Nanobody variants against a Roadblock/LAMTOR2 domain-containing protein from Cyanobacteriota

Target sequence: MAINTQKLGNVLQNFVSITSNVQGAAMVTTDGLPLASCLPGSMDEERVSAMSAAMLSLGERIGRELGRGEMDRVYIHGQEGFSILTSCGADAVFLVLADKEAKQGVLMLEIKRALTELMLILS

Starting nanobody, numbered sequentially along the chain: EVQLVESGGGLVQPGRSLTLSCAASGSTVSDNTMGWYRQAPGKQRELVAAINRYVSGEADSVKGRFTISRDNAKNSIYLQMNSLRPEDTALYYCARITLIKTGGVYWGQGTQVTVSS

Folding the sequences together gives this model.
């Protein structure tokens, strides 16, 4: 079954558009292939995708080596905002970029809603 | 190696409920995206519901009536089907879904659900 990248892109565009304090989002394979993205124009989709895949690989290695299980999420809390990577099954990761004003609890609920839509499209 | 065994299908009247079960071996249901698909005669197989470690969801055609769930201790997934309609008649398959690799879906044998008066 072929992946519907147009549908993925539409979900990401809507998520970024309607979710407060979200600046961008992307779906990336474990091999660093961008499946879809909605990123600020200053960001290079391929570079963001490669960095996301590398972080997933390291996170999974840490989880395995330290007995923490498979990686659920990685938060990178920066001075200007958050980068949140959430595993989407064994094959992909969902990247969300949020500004520093984001409320973590609300953002997590919106990420779960988006992940559900993305999972169903990818299934 | 991976085996998925569905059960719980049968003949029921419209408006009634059924619960389908899928027991997995050779693969851990909590570590994978798992799903229920159905195929009615003459139609393409379609996704009904999916679940992974973080979220679960149902296709629009059954949302509000069907619910997917998982029991990690039994290495099993379930499909609770409420308010059944004749158009839900189909062969229902449990599947382990590999999203990136085409053809990487592992299927069970299927369990028949027939909804009729």
């Amino acid at each position: 079954m072929a992946i519907n990248t147009q549908k993925l892109g539409n979900v990401l565009q809507n998520f970024v558009s309607i979710t407060s304090n979200v600046q961008g989002a992307a779906m990336v394979t474990t091999d660093g292939l961008p499946l879809a993205s909605c990123l600020p124009g200053s960001m290079d989709e391929e570079r963001v995708s490669a960095m996301s895949a590398a972080m997933l690989s390291l996170g999974e290695r840490i989880g395995r080596e330290l007995g923490r299980g498979e990686m659920d999420r990685v938060y990178i809390h920066g001075q200007e905002g958050f980068s949140i990577l959430t595993s989407c099954g064994a094959d992909a990761v969902f990247l969300v970029l949020a500004d520093k004003e984001a409320k973590q609890g609300v953002l997590m609920l919106e990420i779960k809603r988006a992940l559900t839509e993305l999972m169903l499209i990818l299934s | 190696e991976v085996q998925l065994v569905e059960s719980g299908g049968g003949l029921v009247q419209p408006g009634r409920s059924l619960t389908l079960s899928c027991a997995a071996s050779g693969s851990t249901v909590s570590d994978n995206t798992m799903g229920w698909y159905r195929q009615a005669p003459g139609k393409q197989r379609e996704l009904v519901a999916a679940i992974n470690r973080y979220v679960s969801g149902e296709a629009d055609s059954v949302k509000g009536r069907f619910t997917i769930s998982r029991d990690n201790a039994k290495n099993s997934i379930y499909l609770q089907m409420n308010s059944l309609r004749p158009e839900d008649t189909a062969l229902y398959y449990c599947a382990r879904i590999t999203l990136i690799k085409t053809g990487g879906v592992y299927w069970g044998q299927g369990t028949q659900v027939t909804v009729s008066s």

All structures here are model-generated, and the effects on binding are predicted from them, not measured.

1. Is the G57Y mutant expected to keep, gain or lose binding? Prediction: likely to lose a great deal. Binder Gly57, in CDR2, lightly brushes the target's helical residues Thr116, Met119 and Leu120. With tyrosine there, no reliable complex emerges, which suggests that a ring cannot fit so near the helix. The starting design remains the incumbent, the best so far.

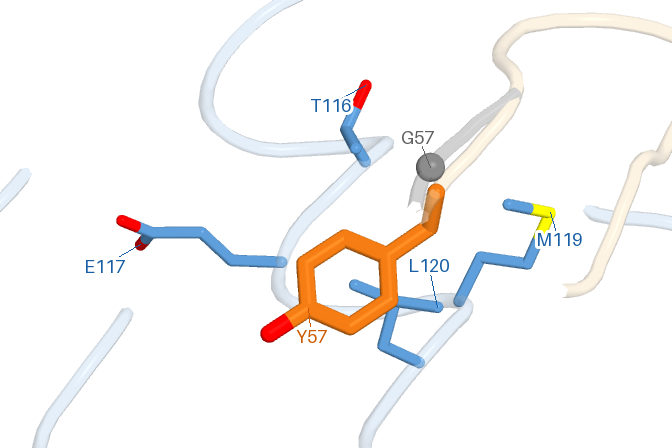
G57Y overlaid on the earlier pose near target Thr116, Met119 and Leu120, with the old residue gray, the new orange and the target's residues blue. In every panel, a dashed line is a polar contact in that particular model; the text follows the consensus of the predictions, so the two can differ.

2. Is tighter or looser binding expected after D31E+R53Y+I100E? Prediction: much looser, and the incumbent stays. The mutant cannot be placed with confidence. It gives up binder Arg53's salt bridges to target Glu70 and Asp72, keeps an acid near Glu70, and puts another where binder Ile100 rests against target Thr29 and Asp91. Charge mismatch is plausible, though no single substitution can be blamed.

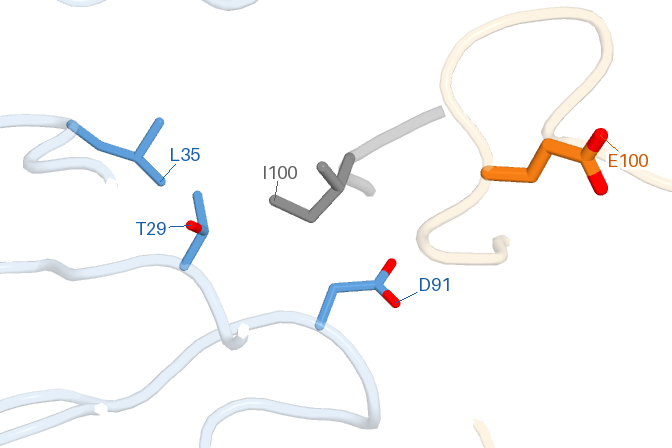
I100E overlaid on the earlier pose, with target Thr29, Leu35 and Asp91.

3. Does A50V+N52S+R53L make the nanobody a weaker predicted binder? Prediction: yes, far weaker, so it is set aside. In the incumbent, Ala50 and Asn52 lie against target Met119, while Arg53 pairs with the target's acids. The mutant has no dependable binding geometry. Valine may crowd Met119, and leucine cannot form salt bridges, but these effects are not separated.

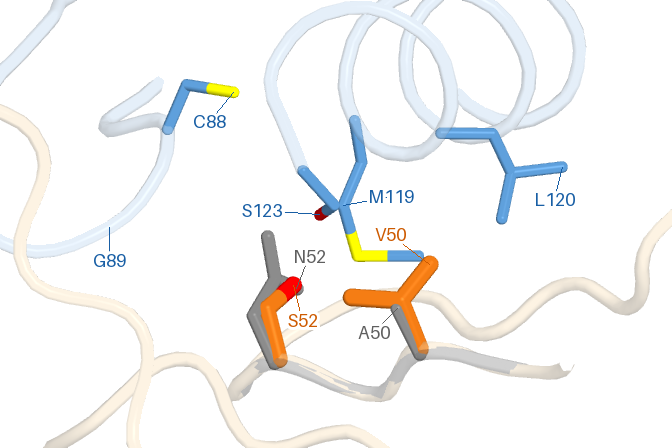
A50V+N52S overlaid on the earlier pose, with target Gly89, Met119 and Leu120.

4. What is the expected effect of D31S+T98D+T102S on recognition of the target? Prediction: recognition improves, and this mutant becomes the incumbent. In CDR1, Ser31 hydrogen-bonds to target Glu70, replacing an aspartate that faced a like charge. In CDR3, Asp98 introduces a like charge near target Asp91, Ser102 finds no steady partner, and Leu99 gains contact with target Cys88. Relief at Glu70 may outweigh the new repulsion, although D31S is not tested alone.

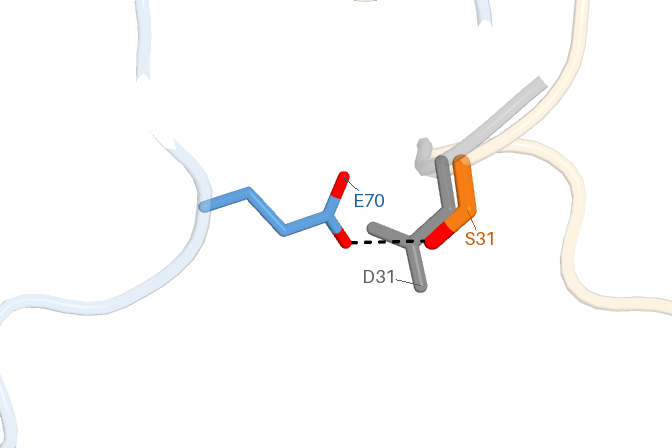
D31S beside target Glu70.

5. Does G104A bring stronger predicted binding than the incumbent's? Prediction: yes, stronger, and it is carried forward. Neither glycine nor alanine at this CDR3 position holds a steady target contact. Elsewhere, binder Ser102 and Gly103 gain hydrogen bonds to the backbone of target Leu122, and binder Arg53 gains one to target Ser87, while binder Ile100 loses its backbone bond to target Asp91. Alanine, being less flexible, may act by reshaping the loop.

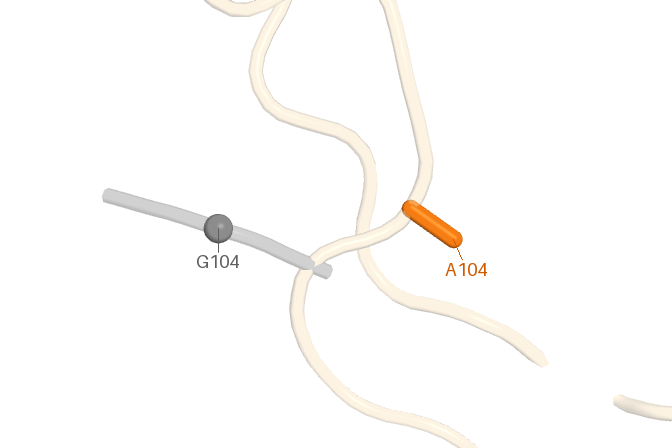
G104A, with the old binder overlaid on the new pose and no target residue near enough to draw.

6. How would I51H+N52T+V55T change the modelled interaction? Prediction: it would weaken it greatly, so the incumbent stands. Binder Val55 nestles against Lys112, Leu115, Thr116 and Met119 on the target helix; binder Asn52 also meets Met119, which Ile51 only grazes. No convincing complex forms after these CDR2 substitutions. Threonine's hydroxyl may suit the largely nonpolar site of Val55 poorly, but either other substitution could be responsible.

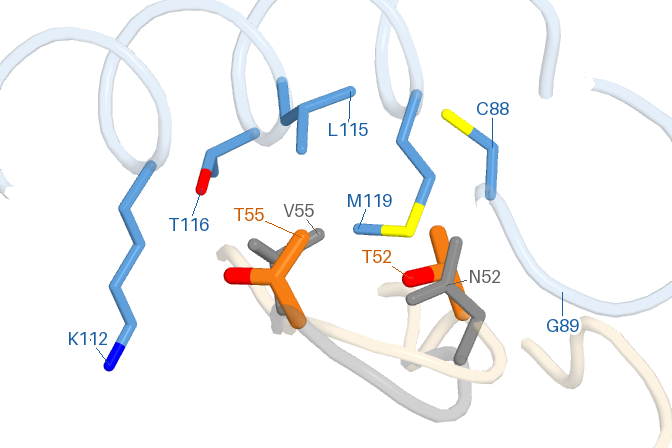
N52T+V55T overlaid on the earlier pose, with target Gly89, Leu115, Thr116 and Met119.

7. Should we expect G57D to keep, gain or lose binding? Prediction: likely to lose it heavily, and Gly57 is retained. Glycine's light contact with target Thr116, Met119 and Leu120 gives way to a mutant with no trustworthy placement. Since a small acid and a large aromatic fare alike, the likeliest reading is that this spot needs glycine's size or backbone freedom.

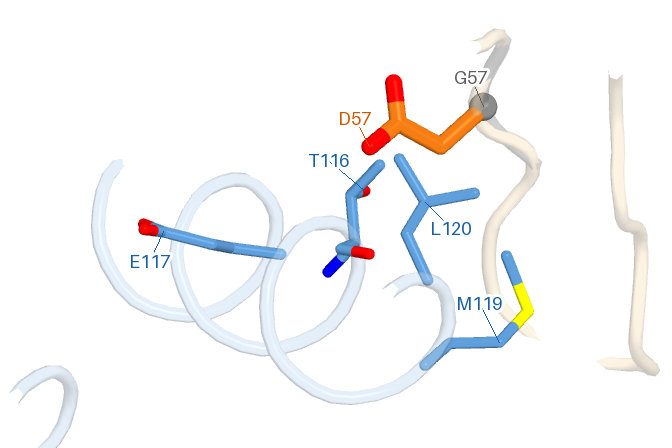
G57D overlaid on the earlier pose, with target Thr116, Glu117, Met119 and Leu120.

8. Tighter or looser predicted binding after Y54V? Prediction: tighter, giving a new incumbent. In CDR2, Tyr54 hydrogen-bonds to target Arg73 and leans on Thr86 and Leu115, whereas Val54 sits against target Asp72 and Thr86. Binder Asn52 gains contact with target Gly89, though the hydrogen bonds from binder Arg53 to target Ser87 and binder Gly103 to target Leu122 disappear. A compact side chain perhaps seats the loop better against the target's strand.

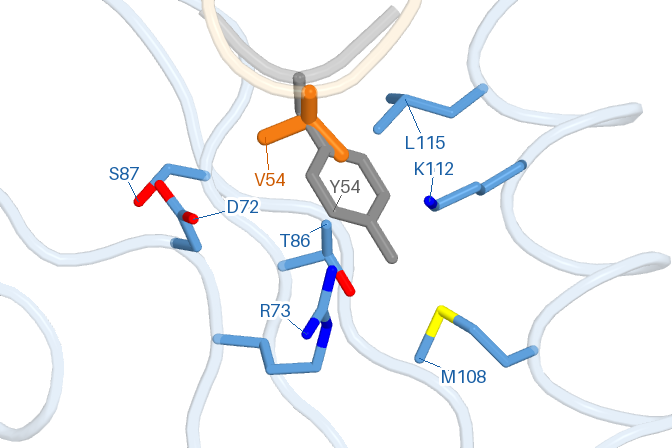
Y54V among target Asp72, Arg73, Thr86 and Leu115.

9. Is the nanobody expected to be a weaker binder with I51F? Prediction: yes, weaker, so Ile51 stays. Both side chains at this CDR2 position only skim target Met119. Binder Arg53 regains its bond to target Ser87, but binder Ser102 loses its hold on target Ile3 and the Leu122 backbone. The ring adds no packing against the target and may shift the loops indirectly.

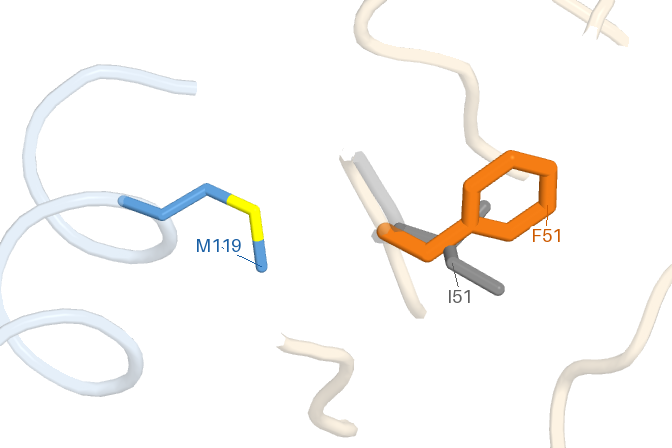
I51F near target Met119.

10. What should N52V do to recognition of the target? Prediction: recognition suffers badly, and Asn52 is kept. This CDR2 asparagine fits against target Gly89 and Met119, while the valine mutant yields no credible complex. Serine and threonine here also belong to mutants that fare poorly, so the amide's shape or polarity may matter, although only valine is tested alone.

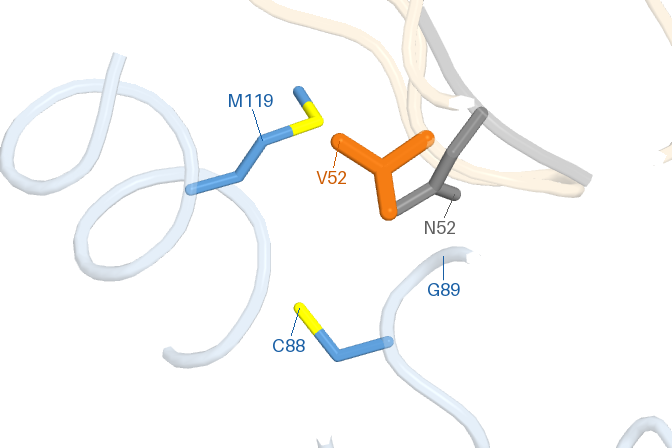
N52V overlaid on the earlier pose, with target Cys88, Gly89 and Met119.

11. Is S56D expected to bind more strongly than the incumbent? Prediction: no, binding is about the same, and Ser56 remains. Either residue at this CDR2 position makes only glancing contact with target Thr116 and Met119. Binder Asn52 loses its packing with Met119 at no evident cost. Position 56 seems peripheral enough to tolerate a charge.

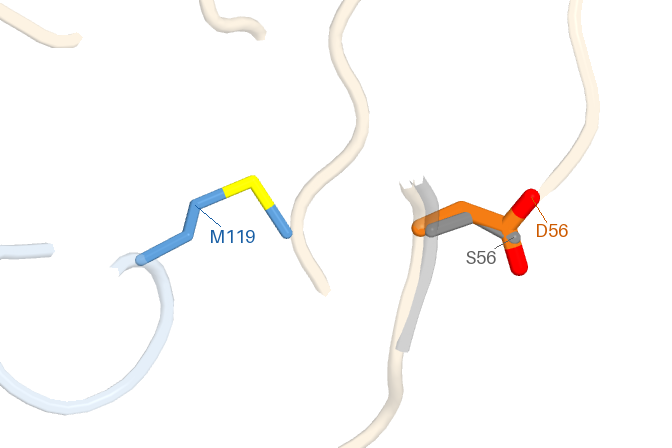
S56D near target Met119.

12. How would D98K change the computed interaction? Prediction: it would strengthen it, and Lys98 joins the incumbent. Binder Asp98 holds a negative charge near target Asp91. Lysine scarcely reaches that residue, so the benefit probably comes from removing repulsion, with no salt bridge involved. Binder Ile100 recovers its backbone hydrogen bond to Asp91, while binder Ser102 loses its bond to target Leu122.

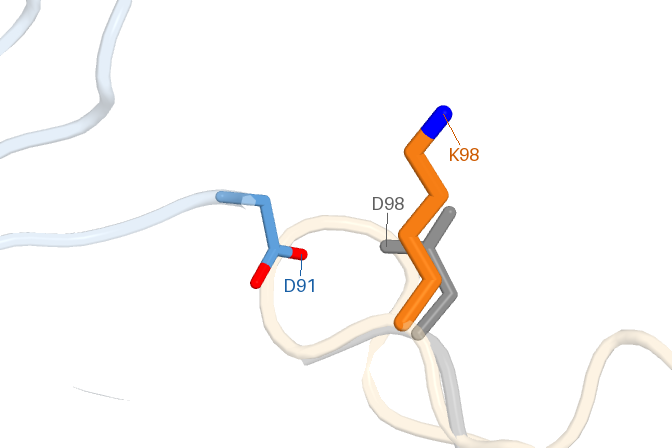
D98K beside target Asp91.

13. With Lys98 in place, is S56D expected to keep, gain or lose binding? Prediction: likely to keep it, leaving the incumbent unchanged. Binder Asp56, like the serine, stays at the fringe of target Thr116 and Met119, and no other contact changes. The tolerance thus holds in both backgrounds.

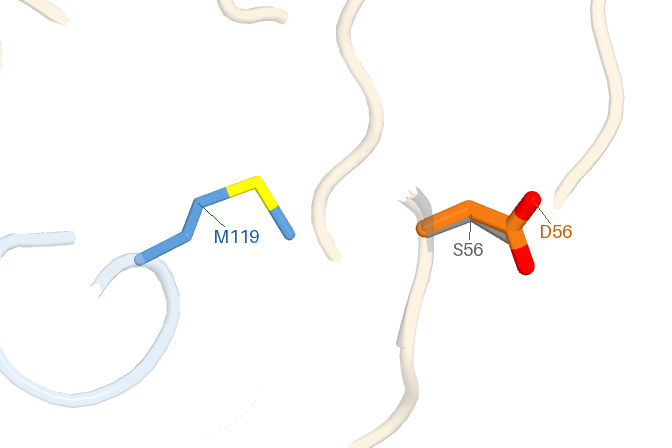
S56D alongside target Met119.

14. Tighter or looser modelled binding after S102N? Prediction: neither, really, so it is not adopted. Binder Ser102 touches target Ile3. Asparagine keeps that contact, adds packing with target Leu122 and hydrogen-bonds to the backbone of target Ala2. Extra contacts near a chain end may be too exposed or mobile to help.

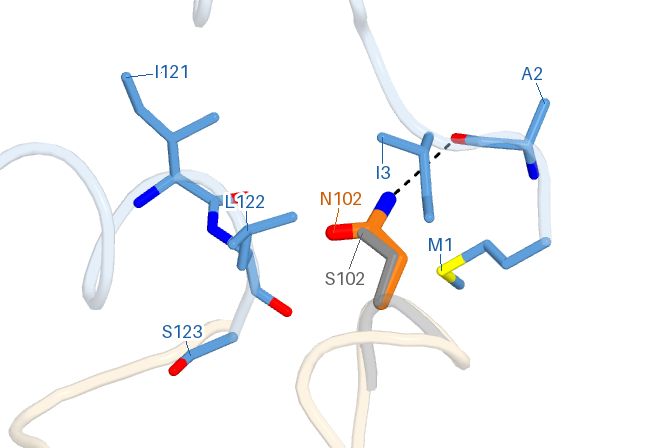
S102N with target Ala2, Ile3 and Leu122.

15. Does T33E make for a weaker predicted binder? Prediction: yes, much weaker, and Thr33 stays. Both residues at this CDR1 position press against target Met119, and glutamate adds a hydrogen bond to target Ser123. Binder Tyr37, Arg53 and Val54 gain contacts with target Ser123, Glu60 and Leu115, respectively, while binder Leu99 and Ser102 lose target Cys88 and Ile3. These exchanges do not explain so large a drop; burying a charge beside methionine might.

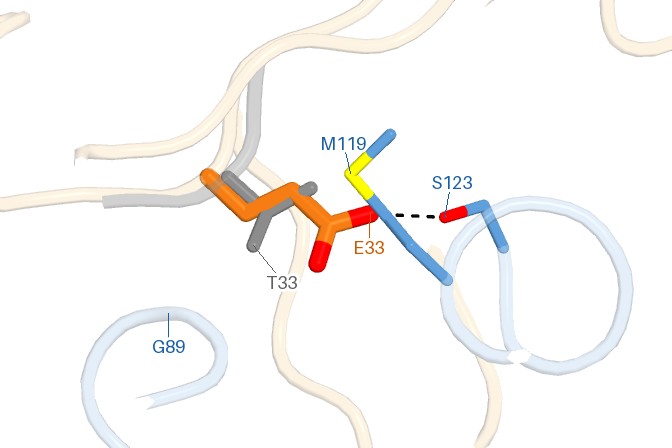
T33E with target Gly89, Met119 and Ser123.

16. How is N32Y+I100V+S102G expected to affect recognition? Prediction: recognition improves, and all three are carried forward. In CDR1, Tyr32 settles against target Ala90, which asparagine hardly reached. In CDR3, Val100 preserves isoleucine's contacts with target Thr29 and Asp91, while Gly102 loosens contact with target Ile3. Binder Leu99 trades packing with target Asp91 for Met119. The new packing may explain the gain, but the credit cannot be divided.

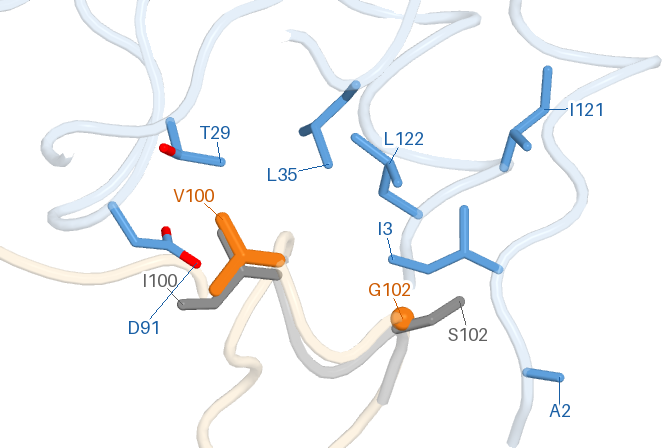
I100V+S102G with target Ile3, Thr29, Asp91 and Leu122.

17. Does I51W give stronger computed binding than the incumbent's? Prediction: no, binding weakens, and Ile51 is retained. Tryptophan, like isoleucine, makes only marginal contact with target Met119, and binder Val54 slips off target Thr86. As with phenylalanine, added bulk may disturb the nanobody's own packing without offering the target more surface.

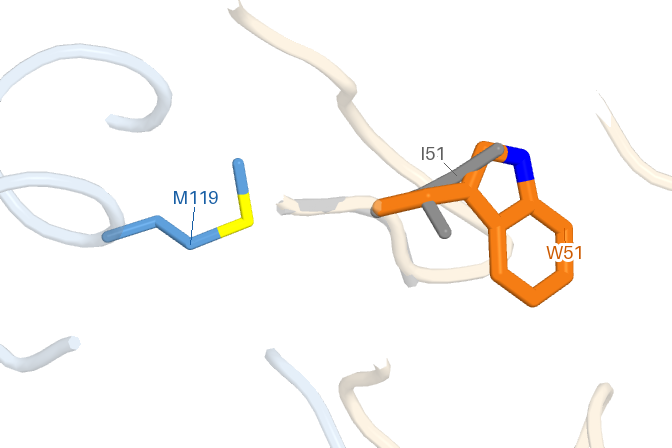
I51W near target Met119.

18. How would Y32R+A50E+G102Y alter the modelled interaction? Prediction: it would weaken it severely, so the incumbent holds. Binder Tyr32 and Ala50 rest on target Ala90 and Met119, respectively, and binder Gly102 lies loosely by the target's chain ends. The mutant finds no reliable arrangement. An acid beside Met119 would echo T33E, but losing the ring at position 32 or adding one at 102 could also contribute.

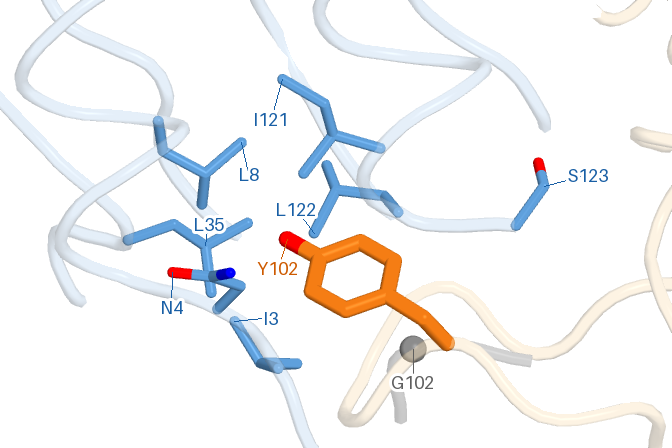
G102Y overlaid on the earlier pose, with target Ile3, Leu35, Ile121 and Leu122.

The best design overall is mutant 16, which differs from the start by D31S+N32Y+Y54V+T98K+I100V+T102G+G104A. It is predicted to bind far better than the start, through a confidently modelled interface.

Final sequence: EVQLVESGGGLVQPGRSLTLSCAASGSTVSSYTMGWYRQAPGKQRELVAAINRVVSGEADSVKGRFTISRDNAKNSIYLQMNSLRPEDTALYYCARIKLVKGGAVYWGQGTQVTVSS

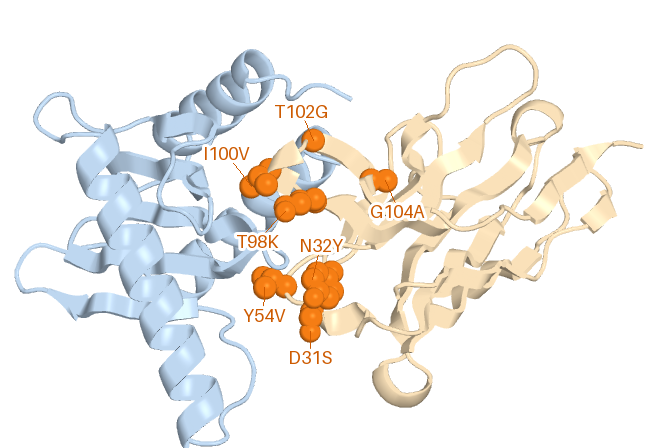
The whole final complex, with the target pale blue, the binder pale orange and side chains that differ from the start as orange spheres.

The predictions favor compact, uncharged side chains around the target helix bearing Met119. Binder Thr33, Ala50, Val55 and Leu99 surround that methionine, while binder Tyr37, Leu47 and Ile97 cover the target's end at Ser123. They also favor keeping binder Asn52 against target Gly89, Gly57 beside the helix, and valine over tyrosine at position 54, against target Thr86. Binder Tyr32 on target Ala90 is supported only as part of a combination.

At the target's acidic patches, the predictions favor positive or neutral partners: binder Arg53 bridging target Glu70 and Asp72, binder Ser31 hydrogen-bonding to Glu70, and lysine over aspartate at binder position 98. Nearby, the nonpolar binder residues Leu99 and Val100 offer backbone hydrogen bonds to target Asp91.

The predictions argue against acids facing those patches or pressed against Met119, aromatic bulk at binder position 51, and replacement of binder Gly57. Binder positions 56 and 102 allow some latitude among smaller residues, and added contacts alone do not ensure stronger predicted binding.